Changing a Minibinder Against an ArsR Family Regulator

The target is a DNA-binding transcriptional regulator of the ArsR family from Alphaproteobacteria, possibly a single domain of it.

Target sequence: MNIQELEKNSENAANFLKLLASGPRLLILCQLVEGEQNVGTLAERTGLRMTTVSQHMALMRAQSVVSTRRDGTTIYYSLASPIVEEVLAVLHKGFCE

Starting binder sequence: MSSLAFIFALIYRAFRRRGDPAIIRERLADARRIARRDGKLHIWRRFARLVRGGRLTEAEHRRALREVAAQ

Here is the predicted structure of the unmutated complex.
Amino acid sequence: MNIQELEKNSENAANFLKLLASGPRLLILCQLVEGEQNVGTLAERTGLRMTTVSQHMALMRAQSVVSTRRDGTTIYYSLASPIVEEVLAVLHKGFCE
Amino acid sequence: MSSLAFIFALIYRAFRRRGDPAIIRERLADARRIARRDGKLHIWRRFARLVRGGRLTEAEHRRALREVAAQ
């Protein structure tokens, strides 16, 4: 791996970490480990306002951290990144056990 | 969500996507340690048997989560 490739990989990893460096986003992601949920349910379970949850979901969807499934007028969000699941497992072991 | 329930959920997600068996084994071991600490080895044994046998369904996963939460 040459130096230019290493620098690009480190920038991509840093941007990924910046996405996860949010208490609200981590709370939402932990809820999604249980299964897919709509914005209303996520807001209720996290204590966040629906507009706040929606903004976080848009950011995470843009980075493929979450994906969507449409059922009529309802949109369900789910985890879409195995690397995010690995990070959550590490954080849970370090902070919640 | 309890630590055991959280790890069970991660195991189920990896199981359902036919994920790396080594990751599943590692998480089952972590879950066993926590289950022993919390006095819930009977729940872990049933869950592990279903995972190892390839018979873990969504219904059985949800049952395991409910049993863990009942404490």

Every structure and outcome here is a computer's prediction about the interface, and none is a laboratory measurement.

The starting binder is our first reference. Its Asp30, on helix 2, forms a salt bridge with the target's Lys93. Does the Asp30 to Gln variant retain less predicted affinity than the reference?

Result: No, it is predicted to hold more, and it becomes the reference. Gln30 hydrogen bonds to the target's Glu97 and Ala89 backbone. Elsewhere, the binder's Ser3 and Ile7 engage the target's His92, and its Arg27 meets Ala89. A neutral amide probably suits this spot because it can donate hydrogen bonds and brings no negative charge near Glu97.

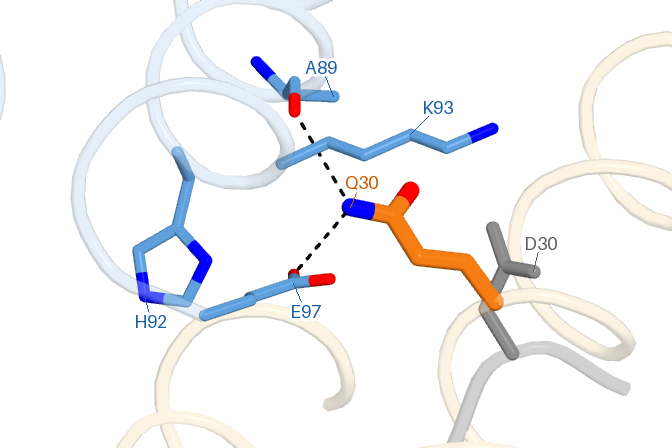
Asp30 to Gln, with the old side chain gray, the new one orange and the target's Ala89, His92, Lys93 and Glu97 blue. In every panel, a dashed line is a polar contact in that particular model; only those that persist from model to model count as bonds in the text.

The binder's Ile23, also on helix 2, rests against the target's Glu86. If we change Ile23 to Val, does the modelled binder hold on any differently?

Result: Yes, it is predicted to lose hold. Valine, one carbon smaller, only grazes Glu86, and the thinner packing may explain the decline. Ile23 stays.

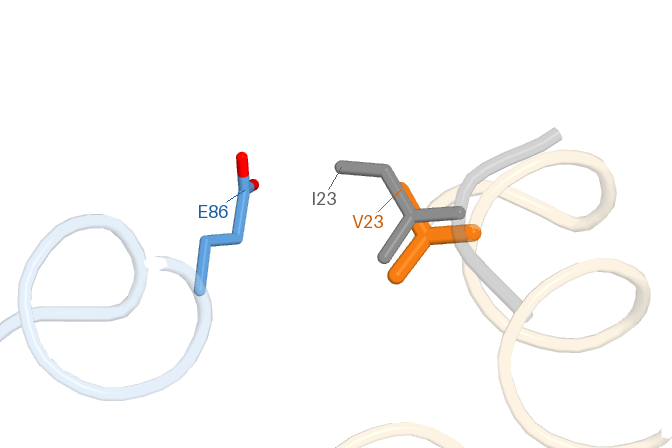
Ile23 to Val, beside the target's Glu86.

On helix 1, the binder's Ala9 hardly reaches the target's Val33. Is predicted binding lost with Ala9 to Asn?

Result: No, predicted binding is gained, and this variant becomes the reference. Asn9 lies against Val33, apparently helped by its extra length. The binder's Phe6 also picks up the target's Leu88, and its Arg27 forms a salt bridge with Glu86, so some benefit may be indirect.

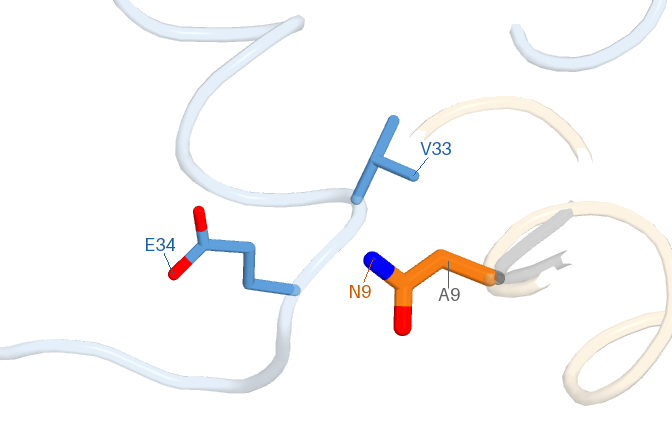
Ala9 to Asn, beside the target's Val33 and Glu34.

That arginine, on the binder's helix 2, now pairs with the target's Glu86 and leans on Ala89. Is the Arg27 to Lys variant predicted to bind more strongly?

Result: No, it appears to bind far more weakly, and no reliable placement on the target emerges. Lysine keeps the charge but has less reach and fewer hydrogen bond donors, which may matter in this particular reference. We keep Arg27.

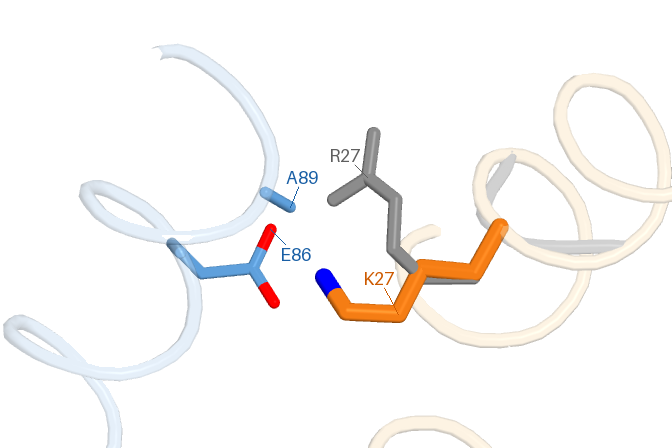
Arg27 to Lys, laid onto the reference's pose, with the target's Glu86 and Ala89.

The binder's Ile7, on helix 1, touches the target's His92. Does Ile7 to Trp impair modelled binding?

Result: No, predicted binding is left about the same, and the change is not adopted here. The large indole ring lies against the target's Ala89 and Lys93 and hydrogen bonds to Glu97. Other contacts shift: the binder's Phe6 trades Cys30 for Ala89, while its Ile23 and Arg27 lose their packing against Glu86 and Ala89. Gains and losses seem to cancel.

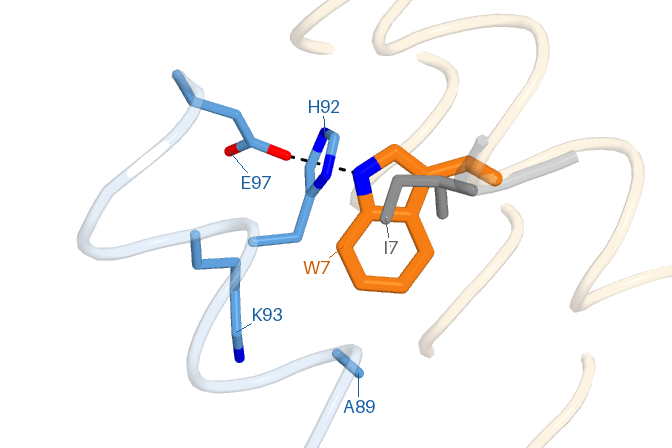
Ile7 to Trp, with the target's Ala89, His92, Lys93 and Glu97.

Near the start of helix 1, the binder's Ser3 hydrogen bonds to the target's His92. Does the Ser3 to Tyr variant retain less predicted affinity than the reference?

Result: Yes, it is predicted to retain far less, with no trustworthy bound arrangement. Tyrosine also has a hydroxyl, but at the far end of a bulky ring, where it probably cannot reproduce serine's short link to His92. Ser3 stays.

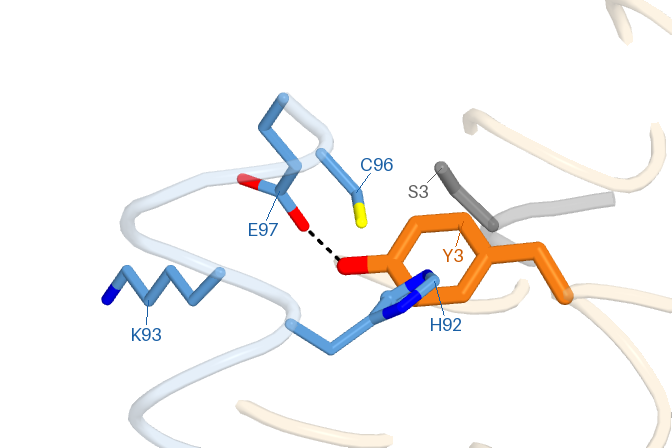
Ser3 to Tyr, with the target's His92, Lys93, Cys96 and Glu97.

The binder's Arg13, on helix 1, lies along the target's Leu79 and Glu85, hydrogen bonding to the backbone of the first and forming a salt bridge with the second. If we change Arg13 to Tyr, does the modelled hold differ?

Result: Yes, the predicted hold is much poorer, and the binder finds no dependable position. A rigid, neutral ring presumably cannot replace a long, charged side chain that serves both partners at once. The reference stands.

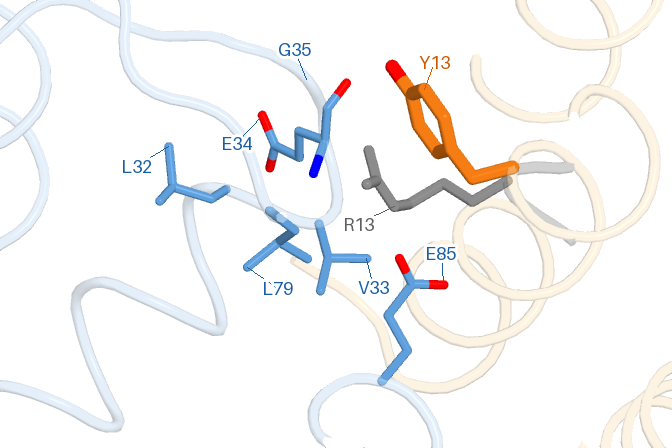
Arg13 to Tyr, laid onto the reference's pose, with target residues including Val33, Leu79 and Glu85.

On helix 2, the binder's Arg27 contacts the target's Glu86 and Ala89, while its Gln30 hydrogen bonds to Glu97 and the Ala89 backbone. Is predicted binding lost with Arg27 to Lys together with Gln30 to Asp?

Result: Yes, predicted binding declines sharply, and neither change is kept. Lys27 still pairs with Glu86, and Asp30 recovers the salt bridge to the target's Lys93. However, the glutamine's hydrogen bonds disappear, as does packing by the binder's Ile7 and Ile23. Each substitution has already fared worse than its alternative, so both may contribute.

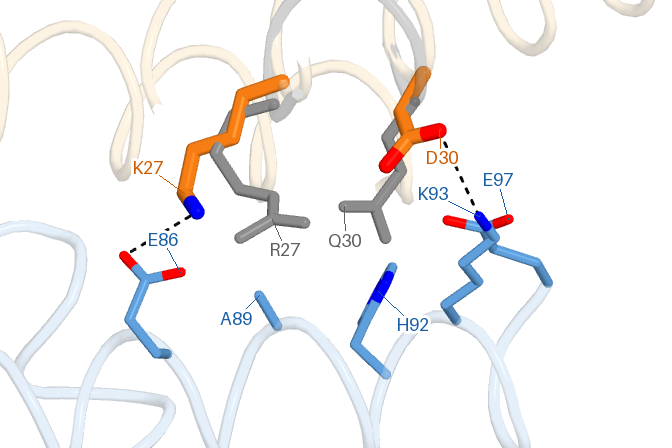
Arg27 to Lys and Gln30 to Asp, with the target's Glu86, Ala89, His92, Lys93 and Glu97.

At the far end of helix 1, the binder's Arg17 rests on the target's Pro82 and forms a salt bridge with Glu85. Is the Arg17 to Phe variant predicted to bind more strongly?

Result: No, it appears to bind much more weakly. Phe17 makes no lasting contact with the target. A ring can stack on proline in principle, but this site seems to need reach and positive charge. Arg17 stays.

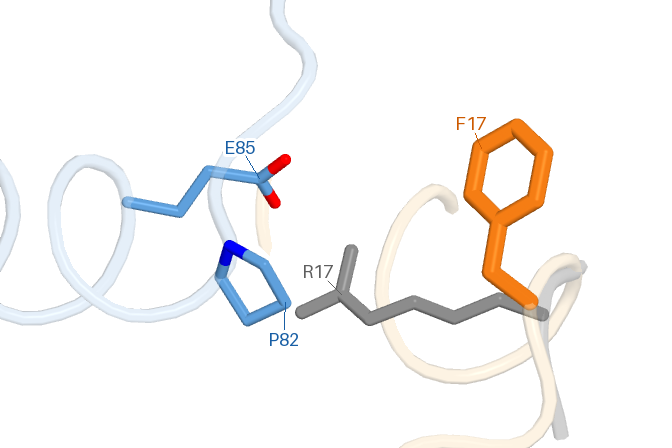
Arg17 to Phe, with the target's Pro82 and Glu85.

The binder's Ile7 still touches the target's His92, and its Ile34, on helix 2, sits against Glu97. Does Ile7 to Trp combined with Ile34 to Val impair modelled binding?

Result: No, it improves predicted binding, and both changes enter the reference. Trp7 again meets Ala89 and Lys93 and hydrogen bonds to Glu97, with the same surrounding shifts as before, while Val34 only brushes Glu97. Since tryptophan alone made little difference, valine seems to tip the balance, perhaps by leaving the ring more room. Without a variant carrying Val34 alone, we cannot tell whether it needs that partner.

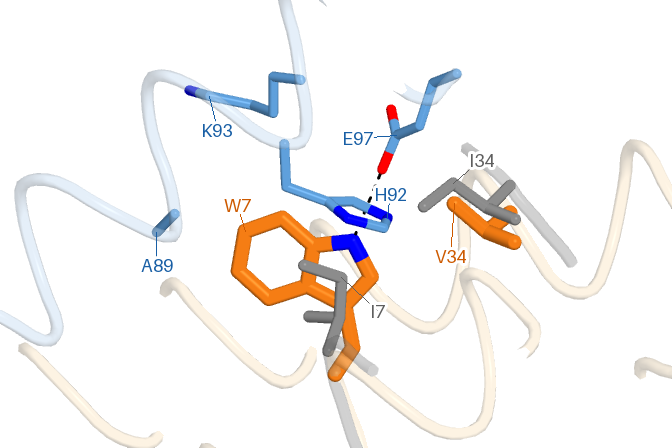
Ile7 to Trp and Ile34 to Val, with the target's Ala89, His92, Lys93 and Glu97.

In this reference, the binder's Arg13 still links the target's Leu79 backbone and Glu85. Does the Arg13 to His variant retain less predicted affinity?

Result: Yes, it is predicted to retain less. His13 finds a hydrogen bond to the backbone of the target's Val33 but gives up Leu79 and Glu85. Shorter and mostly uncharged, it probably cannot span the same site. We keep Arg13.

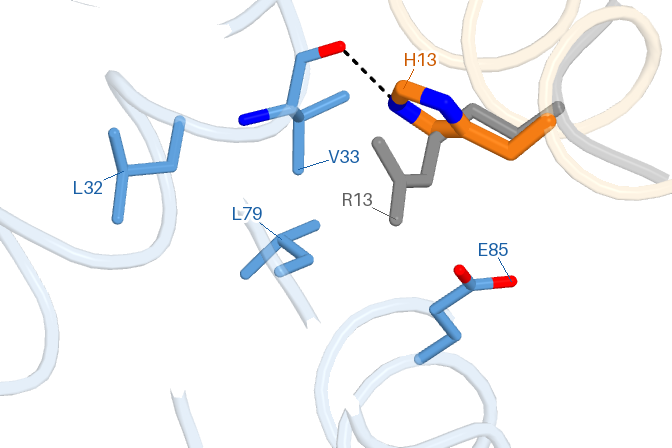
Arg13 to His, with the target's Leu32, Val33, Leu79 and Glu85.

The binder's Ser3 now nestles against the target's His92 as well as hydrogen bonding to it, while its Ile23 just skims Glu86. If we make Ser3 to Gly and Ile23 to Glu together, does the modelled hold change?

Result: Yes, the binder is predicted to lose much of its hold, and both changes are dropped. Gly3 has no hydroxyl and scarcely meets His92, while Glu23 puts a negative charge near the target's Glu85 and Glu86. The missing bond, the repulsion or both could be responsible.

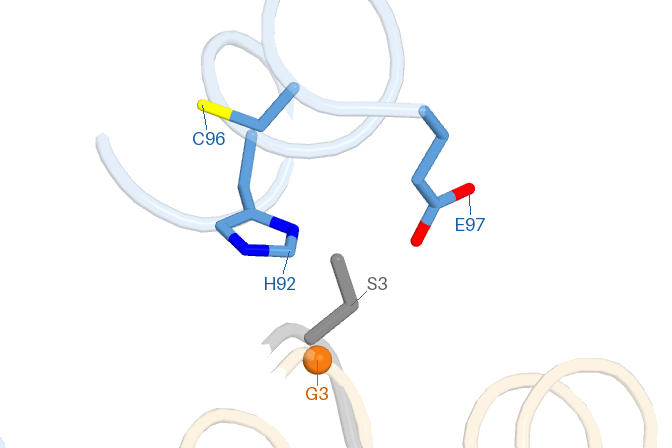
Ser3 to Gly, with the target's His92, Cys96 and Glu97.

The binder's Arg18 sits in the loop after helix 1 and has no persistent contact with the target. Is predicted binding lost with Arg18 to Gly?

Result: No, predicted binding is preserved at about the same level. Glycine makes no steady contact either, so this side chain seems to matter little to the interface. The reference is unchanged.

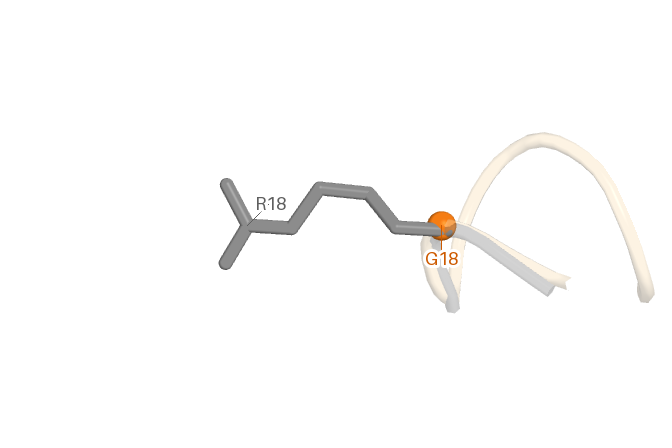
Arg18 to Gly, with no target residue near enough to be drawn.

On helix 2, the binder's Arg37 makes only glancing contact with the target's Glu97. Is the Arg37 to Lys variant predicted to bind more strongly?

Result: No, it appears comparable, and is not adopted. Lys37 has no regular partner on the target, but the lost contact was probably too slight to matter.

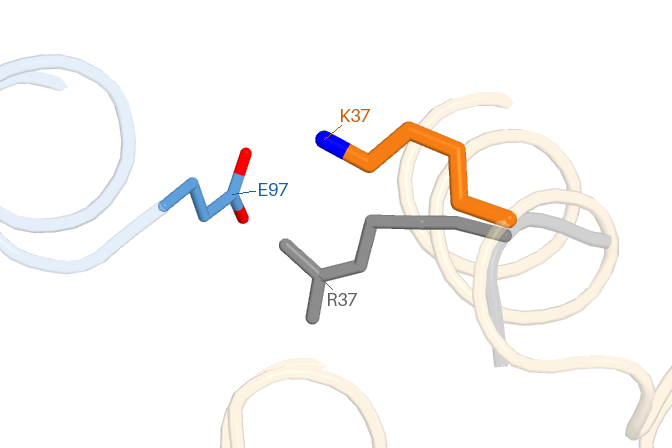
Arg37 to Lys, near the target's Glu97.

The binder's Arg27 now forms salt bridges with both Glu85 and Glu86 of the target, and its Arg18 remains unengaged. Does Arg18 to Gly together with Arg27 to Lys impair modelled binding?

Result: No, predicted binding is left roughly intact, and the reference stays. Lys27 keeps the bridge to Glu86 only. The target's Lys93 loses the binder's Trp7, meets its Gln30 and comes near its like-charged Arg33. Why is lysine tolerated now, after costing so much earlier? Trp7 and Val34 may steady the interface, or Gly18 may play a part, but the contacts do not settle it.

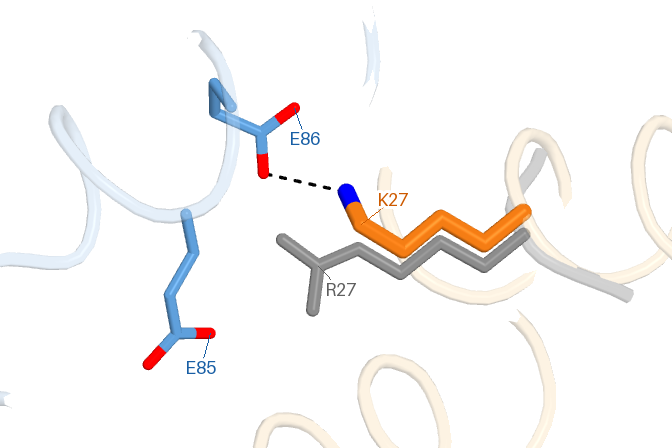
Arg27 to Lys, with the target's Glu85 and Glu86.

The binder's Ser3 holds the target's His92, whereas its Trp44, on helix 3, has no steady target contact. Does a variant with Ser3 to Gly and Trp44 to Phe retain less predicted affinity?

Result: Yes, it is predicted to retain far less, and is set aside. Gly3 again hardly reaches His92, and Phe44 stays clear of the target. Glycine is common to this decline and an earlier one, which points toward the lost hydroxyl or a loosened helix. It is never tested alone, however, and Phe44 could disturb the binder's own fold.

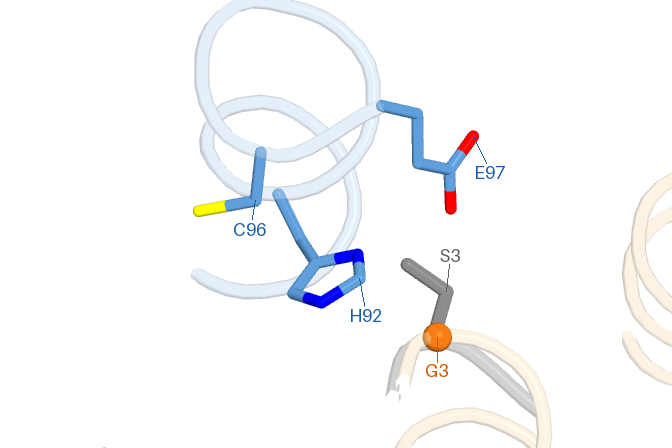
Ser3 to Gly, shown against the target's His92, Cys96 and Glu97.

The binder's Phe6, on helix 1, sits among the target's Val33, Leu88, Ala89 and His92, and its Arg13 ties down Leu79 and Glu85. If we make Phe6 to Tyr and Arg13 to Tyr, does the modelled hold differ?

Result: Yes, the predicted hold falls steeply, leaving no credible docking. A hydroxyl may sit poorly in the largely nonpolar patch around position 6, but Tyr13 alone was very damaging earlier, so we cannot judge Tyr6. Neither is kept.

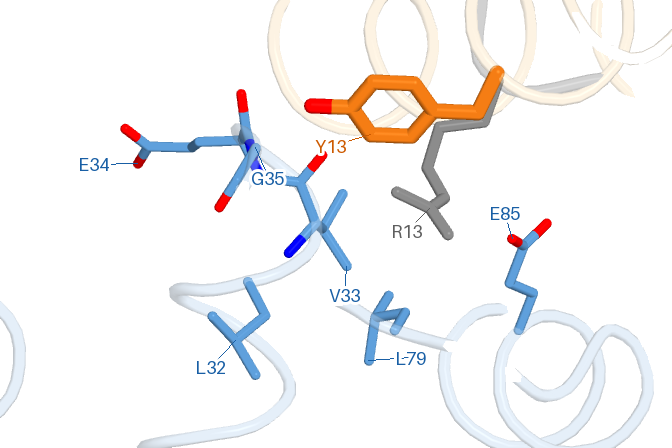
Arg13 to Tyr, laid onto the reference's pose, near target residues including Val33, Leu79 and Glu85.

The binder's Phe6 covers that same patch, and its Arg37 grazes the target's Glu97. Is predicted binding lost with Phe6 to Ala plus Arg37 to Lys?

Result: Yes, predicted binding declines greatly, and no convincing complex forms. Lys37 alone was harmless, so Ala6 is the likely cause: a methyl group cannot fill the space a phenyl ring leaves. The reference stands.

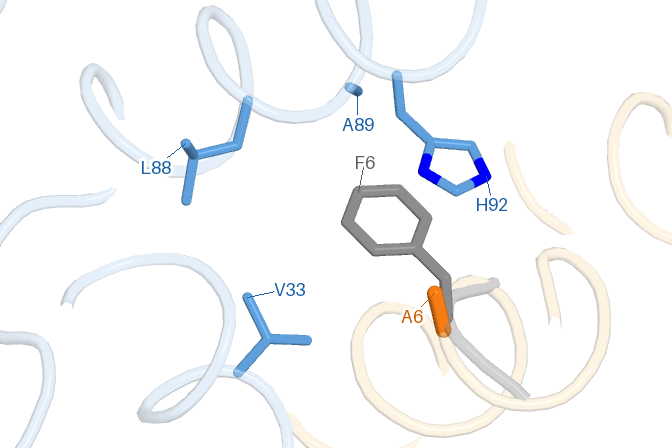
Phe6 to Ala, laid onto the reference's pose, with the target's Val33, Leu88, Ala89 and His92.

Again the binder's Phe6 lies in its nonpolar patch, and its Arg13 joins the target's Leu79 and Glu85. Is a variant with Phe6 to Ile and Arg13 to Asn predicted to bind more strongly?

Result: No, it appears to bind far more weakly, without a well-defined position, and is discarded. Isoleucine lacks the broad, flat ring, and asparagine lacks arginine's length and charge. Either could account for the loss.

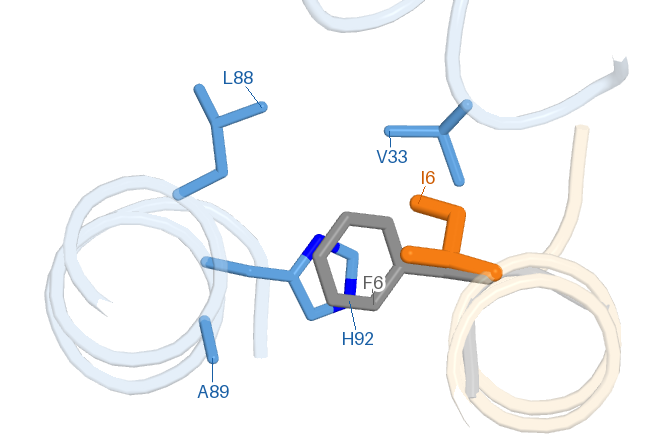
Phe6 to Ile, laid onto the reference's pose, with the target's Val33, Leu88, Ala89 and His92.

The best design overall carries Ile7 to Trp, Ala9 to Asn, Asp30 to Gln and Ile34 to Val. It is predicted to bind far better than the starting binder, with a confidently modelled interface.

Final binder sequence: MSSLAFWFNLIYRAFRRRGDPAIIRERLAQARRVARRDGKLHIWRRFARLVRGGRLTEAEHRRALREVAAQ

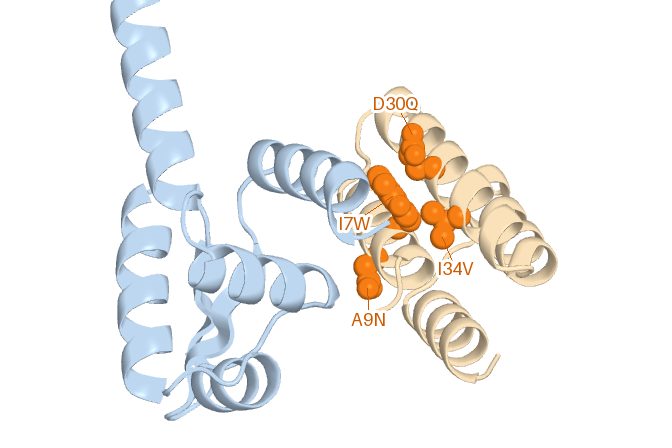
The whole final complex, with the target pale blue, the binder pale orange and the side chains that differ from the start as orange spheres.

So what does this target want from a binder? The predictions favor a first helix that covers the target's Val33, Leu88, Ala89 and His92, with a phenyl ring at binder position 6, a nonpolar Leu10 alongside and Asn9 reaching Val33. They favor a small hydrogen bonding serine at position 3 for the target's His92, and long, positive arginines at 13 and 17 for its Glu85, also reaching Leu79 and Pro82.

On the binder's second helix, arginine is the safer choice at 27, facing the target's Glu85 and Glu86, and Arg33 pairs with Glu97. Trp7 also reaches Glu97, but shows a predicted benefit only alongside Val34. Glutamine is favored over aspartate at 30, although it has no steady contact in the final model. Binder positions 18 and 37 tolerate the changes tried.

The predictions argue against shrinking the binder's Phe6, replacing its Arg13 or Arg17 with neutral residues, or putting a bulky ring at 3. Valine at 23 also fares worse. Glycine at 3 and an acidic side chain at 23, beside the target's glutamates, look best avoided too, though that evidence comes only from paired changes.